Q: What are the two sequences under discussion?
The target, a DUF1876 domain-containing protein from Actinomycetes: MHTTTWSVEIFIGEHEDHTHAEARLTTAKSGRELSGEGTARRNPSDPDVPEIGDELATARALSDLAHKLLETAADDIGSMTHERVHLYR
The starting binder, a nanobody: QVQLQESGGGLVAAGGSLRLSCAASGNIFNILGNGWYRQAPGKERELVASINFVDITNYADSVKGRFTISRDNAKNTVYLAMASLKPEDTAVYYCAASEYYSTGSPLSREELYDYWGQGTQVTVSS

Co-folded model of the target and the binder:
Amino acid sequence: MHTTTWSVEIFIGEHEDHTHAEARLTTAKSGRELSGEGTARRNPSDPDVPEIGDELATARALSDLAHKLLETAADDIGSMTHERVHLYR
Amino acid sequence: QVQLQESGGGLVAAGGSLRLSCAASGNIFNILGNGWYRQAPGKERELVASINFVDITNYADSVKGRFTISRDNAKNTVYLAMASLKPEDTAVYYCAASEYYSTGSPLSREELYDYWGQGTQVTVSS
């Protein structure tokens, strides 16, 4: 059995009614890094509950990262076939 | 990108009922609230009803007790049930969606809405 470990770090910044998150993927060989970003915007009329903004921004960052990882896989498939692969067409 | 498509408008007699639907498609993951606006000829667009992230609703005084906003998250669809319709309810009705989250306050400000449908006509005859 062969296993590989990757890591994802979440960096969260909170500024008033905005939260920004970055999800940074690092592969086992540490030479590859890929990131996704997400934000959350609170209705200014609400009291500040930072955990909600953190959760929403992080979920959005992970979604963006997943999309970019799929694009990376498409590029790698194209390299194996010596042709570009268009996953969205 | 998010697209909103209204349906269910039409001609109805005074005292009648209609249910408008608003289907959302595209990058809908970020939508956390919805509203219905209306615009009669020669008037400014006005909020009719809104629903936020935690299902807190807000209604214009002119429609309270007659209109109900609701949503079906499984279908990515928001509804406006309109009852006891009056000729003054005649307008183009617009669905709107917001990426702002809200826990305690209604989504009552127009600038909080990021996406807008093209509108559906509701005409109430006397």

A: The target sequence may be one domain of a longer protein. Numbers count straight along each chain as shown, not by an antibody scheme. Every structure and every effect on binding described here comes from a prediction model, not from a laboratory test.

Q: Where does the starting nanobody sit on the target?

A: In the model it covers a strand (target Thr39 to Arg41), the loop that follows (Arg42 to Val49) and one face of a helix (Ile52 to Ser63). The binder's CDR3 does most of the work. Tyr101 lies against the strand and helix, while residues 102 to 106 run along the loop, hydrogen bonding to target Asn43, Ser45 and Asp46. Glu99 and Asp114 form salt bridges with target Arg41. From CDR1, Phe29, Asn30 and Leu32 meet the helix around target Arg60.

Q: The first candidate carries three CDR3 substitutions: Tyr101Trp, Ser102Thr and Ser105Met. Tyr101 packs on target residues from Ala40 to Leu56 and hydrogen bonds to the backbone of Gly53; Ser102 bonds to Asn43 and Asp46; Ser105 bonds to Ser45 and Asp46. True or false: this trio would cost the binder some of its binding to the target.

A: True; binding is predicted to be lost, and the starting design remains the best design so far. The model gives no trustworthy placement for the new side chains. Trp is bulkier than Tyr and lacks its hydroxyl, which may suit this closely packed spot poorly, but the three effects can't be separated.

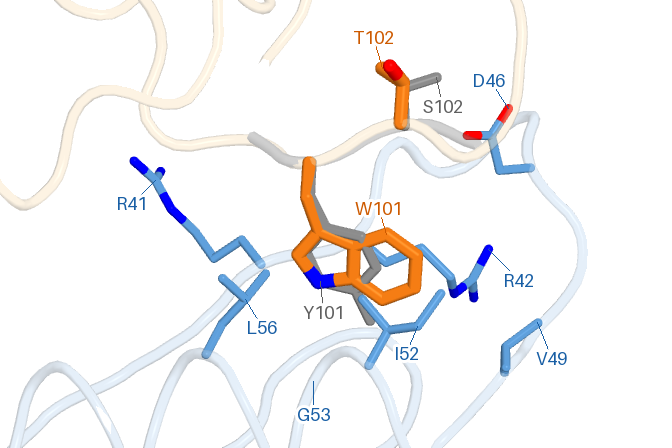
Close-up of Tyr101Trp and Ser102Thr, with old side chains in gray, new ones in orange and target residues in blue, including Arg41, Asp46, Ile52 and Leu56. Dashes in these pictures mark polar contacts in a single prediction; some don't hold up in repeat predictions, and the text doesn't count them.

Q: Take Ser102Leu alone. Ser102 hydrogen bonds to the target's Asn43 and Asp46 and packs on Asn43. Does the substitution improve the binder's affinity for the target?

A: No, predicted affinity drops, and by a large margin. The best design so far is unchanged. No dependable pose comes with the variant, so its new contacts are unknown. A likely reason is that Leu's nonpolar side chain can't replace Ser's hydrogen bonds to two polar target residues.

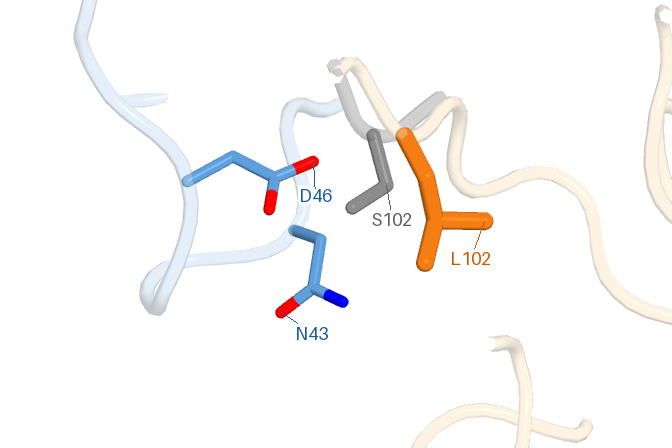
Close-up of Ser102Leu beside target residues Asn43 and Asp46.

Q: The next candidate combines Asn30Glu in CDR1 with Tyr101Ala and Ser105Arg in CDR3. Asn30 hydrogen bonds to target Arg60 and packs on it; Tyr101 and Ser105 have the contacts already described. Is this variant predicted to strengthen or weaken binding to the target?

A: Predicted to weaken it, severely, so nothing is carried forward. The model is too unsure of this complex for its contacts to be read. Ala is far smaller than Tyr and would leave much of the surface around target Ile52 and Leu56 uncovered. That probably contributes, though the other two substitutions may share the blame.

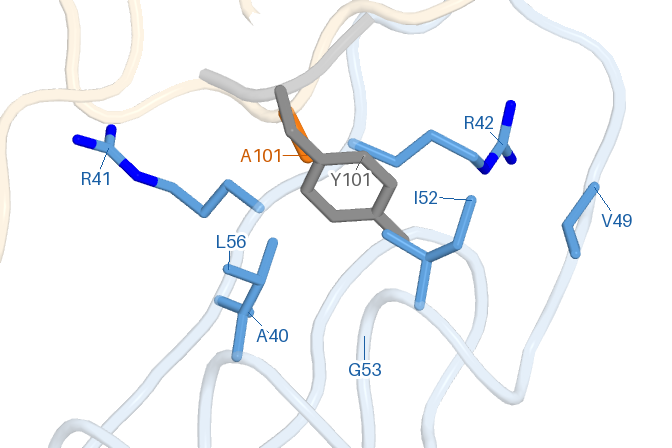
Close-up of Tyr101Ala near target residues Arg41, Ile52, Gly53 and Leu56.

Q: Imagine a version of this binder that differs from the best design so far only by Tyr100Trp. Tyr100 packs on target Arg41. How would its affinity for the target compare?

A: Comparable affinity, roughly unchanged by prediction; the best design so far keeps Tyr100. Trp100 packs on target Arg41, Arg42 and Pro44, and the binder's Leu107 now packs on Asn43. In exchange, Ser102 loses its hydrogen bond to Asn43, and Ser105 loses its contacts with Ser45. Another large aromatic seems to be tolerated here, with gains and losses roughly offsetting.

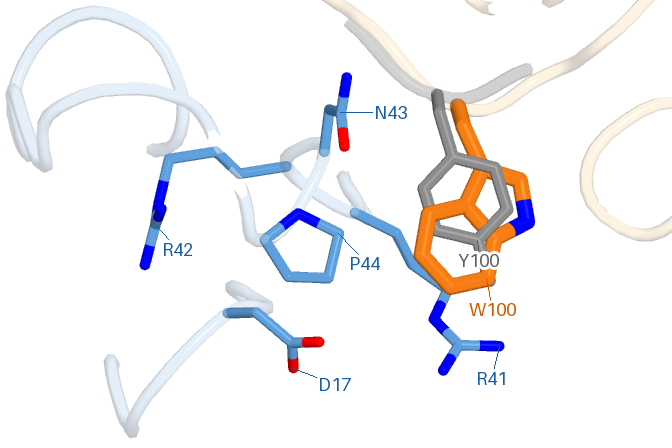
Close-up of Tyr100Trp beside target residues Arg41, Arg42 and Pro44.

Q: Now Tyr101Gln by itself, at the residue that spans the target's strand and helix. True or false: it would cost the binder some of its binding to the target.

A: True, binding is predicted to be lost, and Tyr101 stays. Gln101 keeps the backbone hydrogen bonds with target Arg41 and Asn43 and still packs on Arg42, Ile52 and Leu56. It no longer packs on Ala40, Arg41 or Gly53, nor bonds to the backbone of Gly53. The binder's Ser102 also loses its bond to Asp46. Gln is polar and has no ring, so it probably fills this partly nonpolar surface less well.

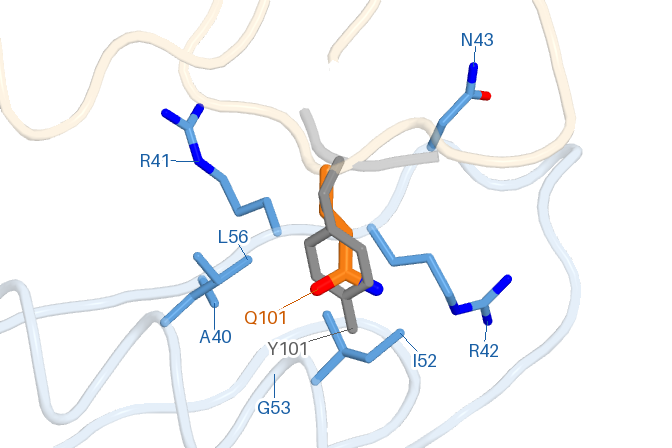
Close-up of Tyr101Gln near target residues Ala40, Arg41, Ile52, Gly53 and Leu56.

Q: Consider Asn30Gly, Tyr100Asn and Leu107Ile together. Asn30 holds target Arg60, Tyr100 packs on Arg41, and Leu107 only grazes Asn43. Does this set improve the binder's affinity for the target?

A: No, predicted affinity drops, and the best design so far stands. The variant's pose is too uncertain to list new contacts. Gly has no side chain with which to hold Arg60, and Asn lacks the ring that rests on Arg41; either loss could matter, and the set doesn't say which does.

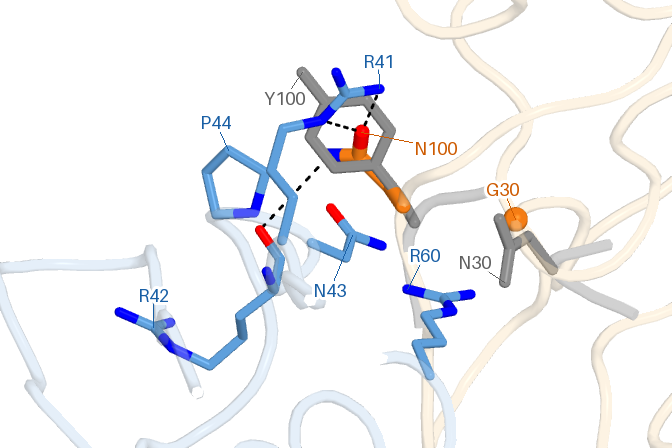
Close-up of Tyr100Asn and Asn30Gly near target residues Arg41, Asn43 and Arg60.

Q: Another candidate has Tyr100Asn again, now with Thr103Ile and Gly104Ser. Thr103 hydrogen bonds to target Asp46 through both backbone and side chain, and Gly104 does so through its backbone. Is the variant predicted to strengthen or weaken binding to the target?

A: Predicted to weaken it, so none of the three is kept. The model doesn't commit to a clear arrangement at the interface. Ile can't make the side-chain hydrogen bond that Thr103 offers Asp46, and the ring at position 100 is gone once more. Both are plausible causes, and neither is isolated.

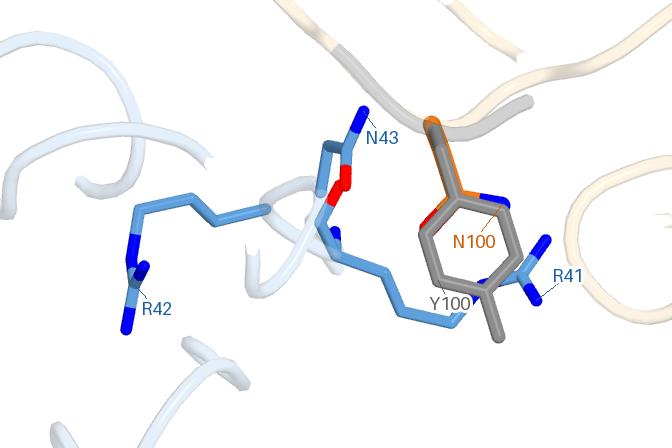
Close-up of Tyr100Asn near target residues Arg41, Arg42 and Asn43.

Q: Imagine a version that differs from the best design so far by Tyr100Asp, Ser105Asp and Leu112Thr. Tyr100 packs on target Arg41, Ser105 bonds to Ser45 and Asp46, and Leu112 sits at the edge of Asn43 and Pro44. How would its affinity for the target compare?

A: Much lower affinity than the reference, by prediction, and the reference is retained. The new contacts can't be read with any confidence. One likely problem is charge: Asp105 would put a negative side chain beside the target's own Asp46. How much the other two substitutions add is unclear.

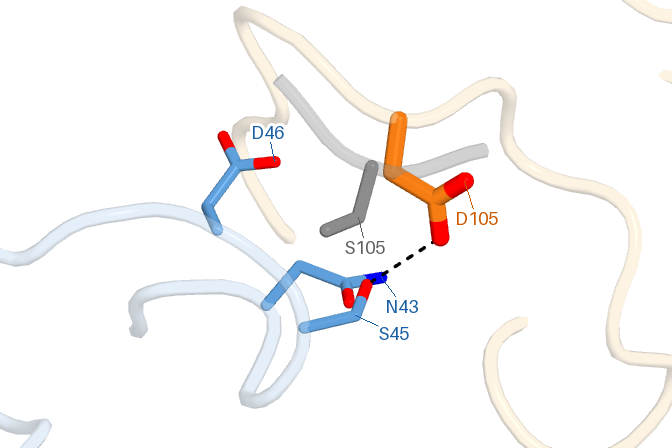
Close-up of Ser105Asp beside target residues Asn43, Ser45 and Asp46.

Q: Next come Tyr100Leu, Tyr101Arg and Pro106Val. The two tyrosines cover target Arg41 and its surroundings, and Pro106 makes a backbone hydrogen bond to Asn43. True or false: the trio would cost the binder some of its binding to the target.

A: True, and the predicted loss is large; the best design so far is untouched. No reliable pose emerges. Arg101 would bring positive charge next to target Arg41 and Arg42, which probably repel it. Both aromatic rings are also gone, so the charge needn't be the whole story.

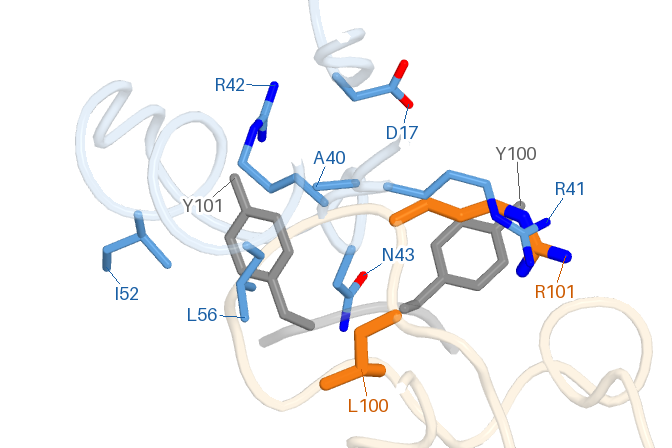
Close-up of Tyr101Arg and Tyr100Leu, the variant laid onto the earlier design's pose, near target residues Arg41, Arg42, Ile52 and Leu56.

Q: What of Glu99Ile, Tyr100Gln and Ser102Arg together? Glu99 forms a salt bridge with target Arg41, Tyr100 packs on the same arginine, and Ser102 bonds to Asn43 and Asp46. Does the set improve the binder's affinity for the target?

A: No, predicted affinity falls sharply, and all three original residues remain. The modelled interface is too doubtful to describe. Ile can't form a salt bridge, so one attraction to Arg41 disappears, but the set gives no way to weigh that against the other two changes.

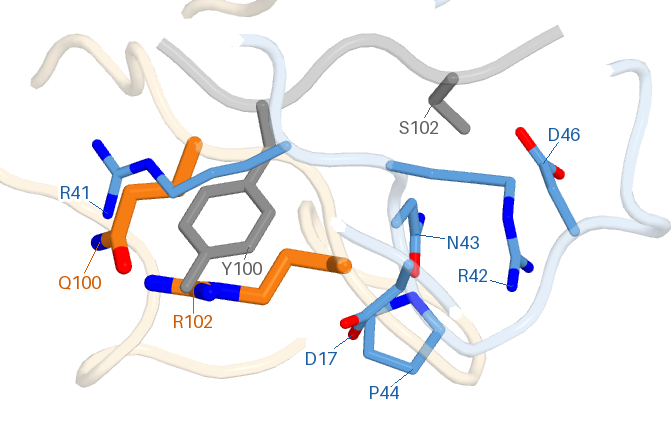
Close-up of Ser102Arg and Tyr100Gln, the variant laid onto the earlier design's pose, near target residues Arg41, Asn43 and Asp46.

Q: Asp114Glu is a single substitution late in CDR3. Asp114 forms the other salt bridge with target Arg41. Is the variant predicted to strengthen or weaken binding to the target?

A: Neither; predicted binding stays about the same, and Asp114 is kept. Glu114 makes no lasting contact with the target, so the salt bridge is gone even though the charge is the same. Leu107 now packs on target Asn43, while Ser102 loses its hydrogen bond there. The salt bridge from position 114 appears to be dispensable in this setting.

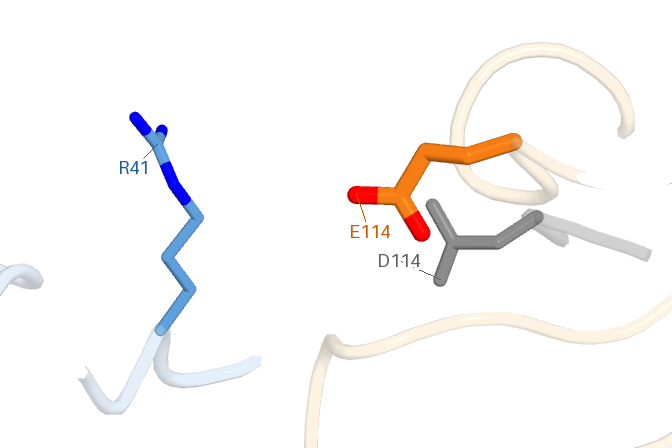
Close-up of Asp114Glu near target residue Arg41.

Q: Imagine a version that differs from the best design so far by Asn30Asp, Thr103Val and Gly104Phe. Asn30 bonds to target Arg60, while Thr103 and Gly104 both bond to Asp46. How would its affinity for the target compare?

A: Higher affinity than the reference, by prediction. All three substitutions are carried forward in a new best design so far. Asp30 now hardly meets Arg60, and Val103 keeps only its backbone hydrogen bond to Asp46. Phe104 keeps its backbone bond too, and its side chain packs on Asp46 and Pro47. Tyr100 and Leu107 also pack on Asn43. The added aromatic surface against Pro47 is a likely source of the gain, though the three changes aren't separated.

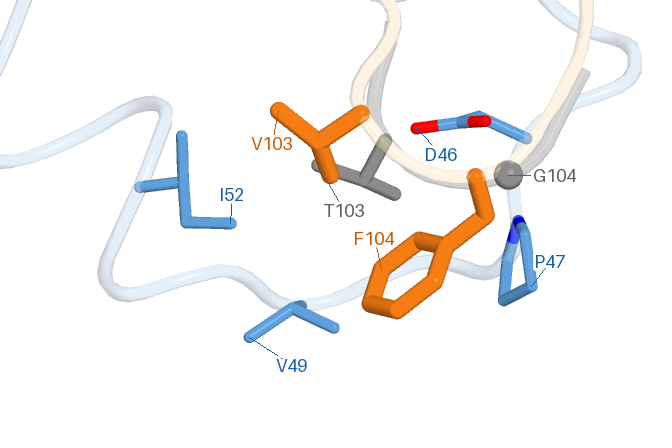
Close-up of Gly104Phe and Thr103Val near target residues Asp46, Pro47, Val49 and Ile52.

Q: From that design, take Leu107Phe, Leu112Glu and Asp114Ala. Leu107 packs on target Asn43, Leu112 lies at the margin of Asn43 and Pro44, and Asp114 has its salt bridge with Arg41. True or false: these would cost the binder some of its binding to the target.

A: True; the predicted loss is large, and none of them is adopted. The pose is unreliable, so the contacts don't explain the result. Glu112 would place a charge where a nonpolar side chain sits near Pro44, which may hurt, but the blame can't be assigned within the trio.

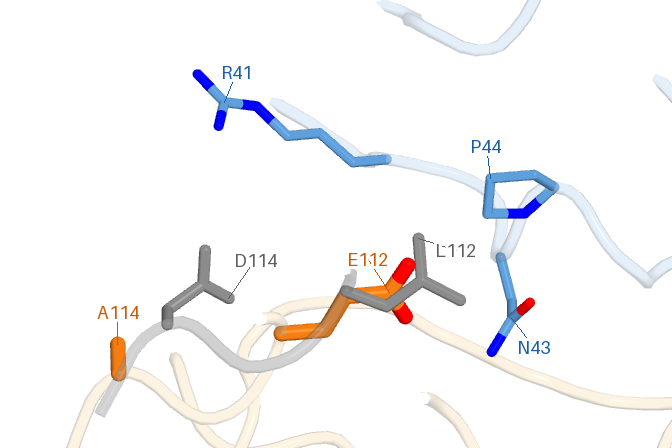
Close-up of Leu112Glu and Asp114Ala near target residues Arg41, Asn43 and Pro44.

Q: Try Glu99Asp, Tyr100Glu and Val103Arg. Glu99 has its salt bridge with target Arg41, Tyr100 now packs on Arg41, Arg42 and Asn43, and Val103 makes a backbone hydrogen bond to Asp46. Does this set improve the binder's affinity for the target?

A: No, predicted affinity drops steeply, and the best design so far holds. The model offers no firm view of the new contacts. Glu100 carries a charge that could attract the nearby arginines, yet it lacks Tyr's ring; losing that packing may be part of the cost, alongside the other two changes.

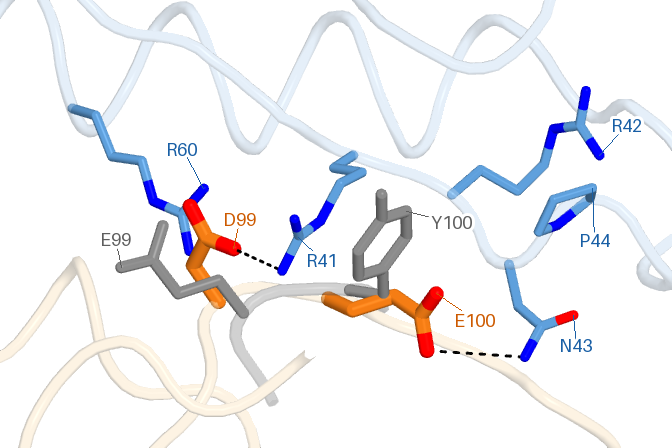
Close-up of Tyr100Glu and Glu99Asp near target residues Arg41, Arg42, Asn43 and Arg60.

Q: The next candidate has Phe104Glu, Leu107Tyr and Leu112Arg. Phe104 packs on target Asp46 and Pro47, Leu107 packs on Asn43, and Leu112 is marginal near Asn43 and Pro44. Is it predicted to strengthen or weaken binding to the target?

A: Predicted to weaken it, by a wide margin, so Phe104 and both leucines stay. Glu104 keeps its backbone bond to Asp46 but packs only on Pro47. Tyr107 makes no steady contact, and Arg112 packs on Pro44. Ser105 gains a hydrogen bond to the backbone of Asp46, while Pro106 loses its backbone bond to Asn43. Negative Glu104 close to negative Asp46 is probably unfavorable, though it isn't tested alone.

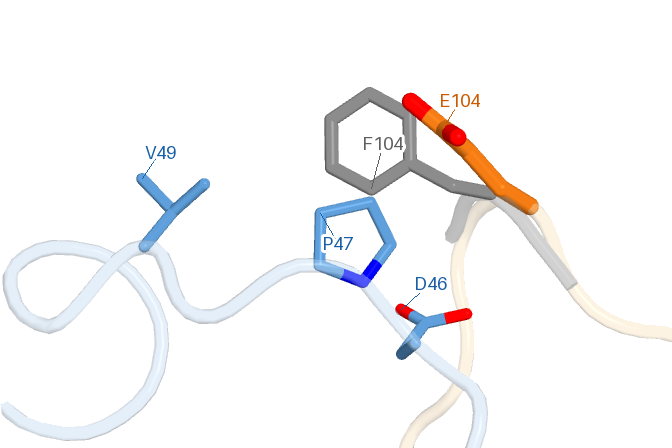
Close-up of Phe104Glu near target residues Asp46, Pro47 and Val49.

Q: Imagine a version that differs from the best design so far only by Glu99Tyr, which removes the salt bridge from Glu99 to target Arg41. How would its affinity for the target compare?

A: Higher affinity than the reference, by prediction, so Tyr99 joins the best design so far. Its side chain hydrogen bonds to target Thr39, backbone included, and to Arg60, and it packs on Thr39, Arg41 and Arg60. Phe29 gains a backbone bond to Arg60. Tyr100 stops packing on Asn43, and Asp114 loses its salt bridge with Arg41. Tyr combines a broad ring with a polar hydroxyl, which probably repays the lost charge pairing.

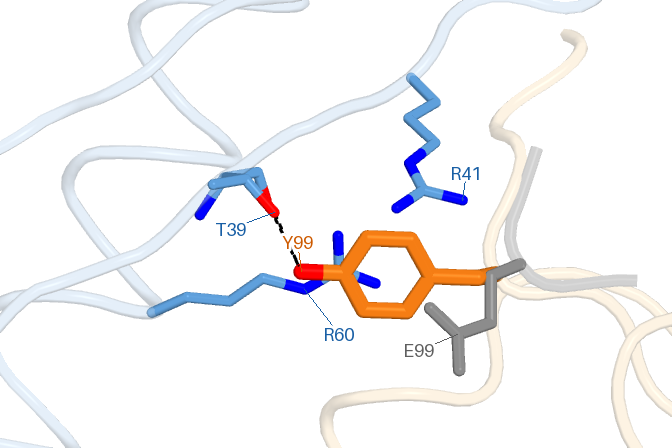
Close-up of Glu99Tyr near target residues Thr39, Arg41 and Arg60.

Q: Now Tyr99Phe, Ser105Asp and Leu112Gln. Tyr99 has the contacts just listed, Ser105 bonds to target Ser45 and Asp46, and Leu112 now packs on Asn43. True or false: the trio would cost the binder some of its binding to the target.

A: True; binding is predicted to fall heavily, and Tyr99, Ser105 and Leu112 all remain. No settled pose is available. Phe lacks the hydroxyl that lets Tyr99 hydrogen bond, and Asp105 again sets negative charge beside Asp46. Either could contribute to the loss.

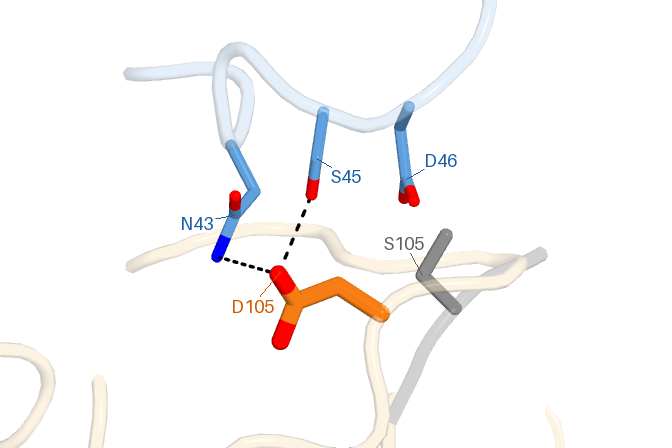
Close-up of Ser105Asp near target residues Asn43, Ser45 and Asp46.

Q: Asn52Thr in CDR2 comes with Ser105Leu and Ser108Thr in CDR3. Asn52 and Ser108 have no steady contact with the target; Ser105 bonds to Ser45 and Asp46 and packs on Ser45. Does this set improve the binder's affinity for the target?

A: Yes, affinity is predicted to improve, and all three are carried forward. Leu105 gives up its side-chain hydrogen bonds but keeps the backbone bond to Asp46, and it packs on Ser45 and Pro47. Leu112 now packs on Pro44. Thr52 and Thr108 still touch nothing steadily, so nonpolar packing by Leu105 is the likelier source of the gain, though it isn't isolated.

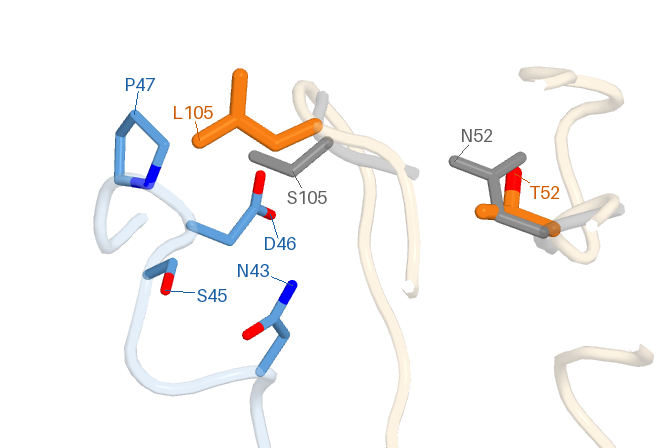
Close-up of Ser105Leu and Asn52Thr near target residues Ser45, Asp46 and Pro47.

Q: Which design is the overall best, and how does it compare with the start?

A: It is the one that has just taken the lead, with Asn30Asp, Asn52Thr, Glu99Tyr, Thr103Val, Gly104Phe, Ser105Leu and Ser108Thr. It is predicted to bind far better than the start, and the model is confident of its interface. Whether it binds in reality is unknown.
The final binder: QVQLQESGGGLVAAGGSLRLSCAASGNIFDILGNGWYRQAPGKERELVASITFVDITNYADSVKGRFTISRDNAKNTVYLAMASLKPEDTAVYYCAASYYYSVFLPLTREELYDYWGQGTQVTVSS

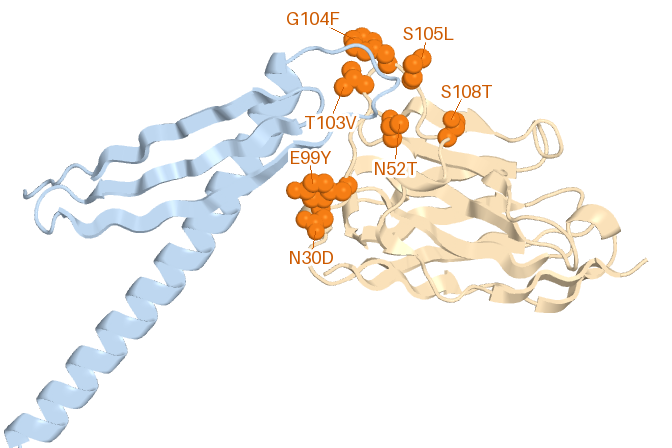
The whole final complex, with the target in pale blue, the binder in pale orange and the side chains that differ from the start as orange spheres.

Q: What, then, does this target want from a binder?

A: The predictions favor aromatic side chains over the strand and helix. Tyr at 101 is the anchor: Gln alone weakens predicted binding, and Trp, Ala and Arg appear only in losing sets. Tyr at 99 is the clearest gain, reaching target Thr39 and Arg60. Position 100 favors a large aromatic; Trp alone matches Tyr, while Asn, Asp, Leu, Gln and Glu all occur in sets that lose.

Along the target's loop, position 102 favors a small polar Ser beside Asn43, and Leu there is strongly disfavored. Phe at 104 and Leu at 105 suit the surface around Pro47, while backbone hydrogen bonds from 103 to 105 hold Asp46. Those side chains arrived in company, so their separate shares remain uncertain. Leu at 107 and 112 adds nonpolar contact near Asn43 and Pro44, and every set that replaces either one loses.

The main thing to avoid is negative charge close to Asp46: Asp at 105 and Glu at 104 appear only in sets with large predicted losses, though never alone. Salt bridges to Arg41 look less valuable than they might seem, since the one from Asp114 can go at little predicted cost, and replacing Glu99 with Tyr is predicted to help.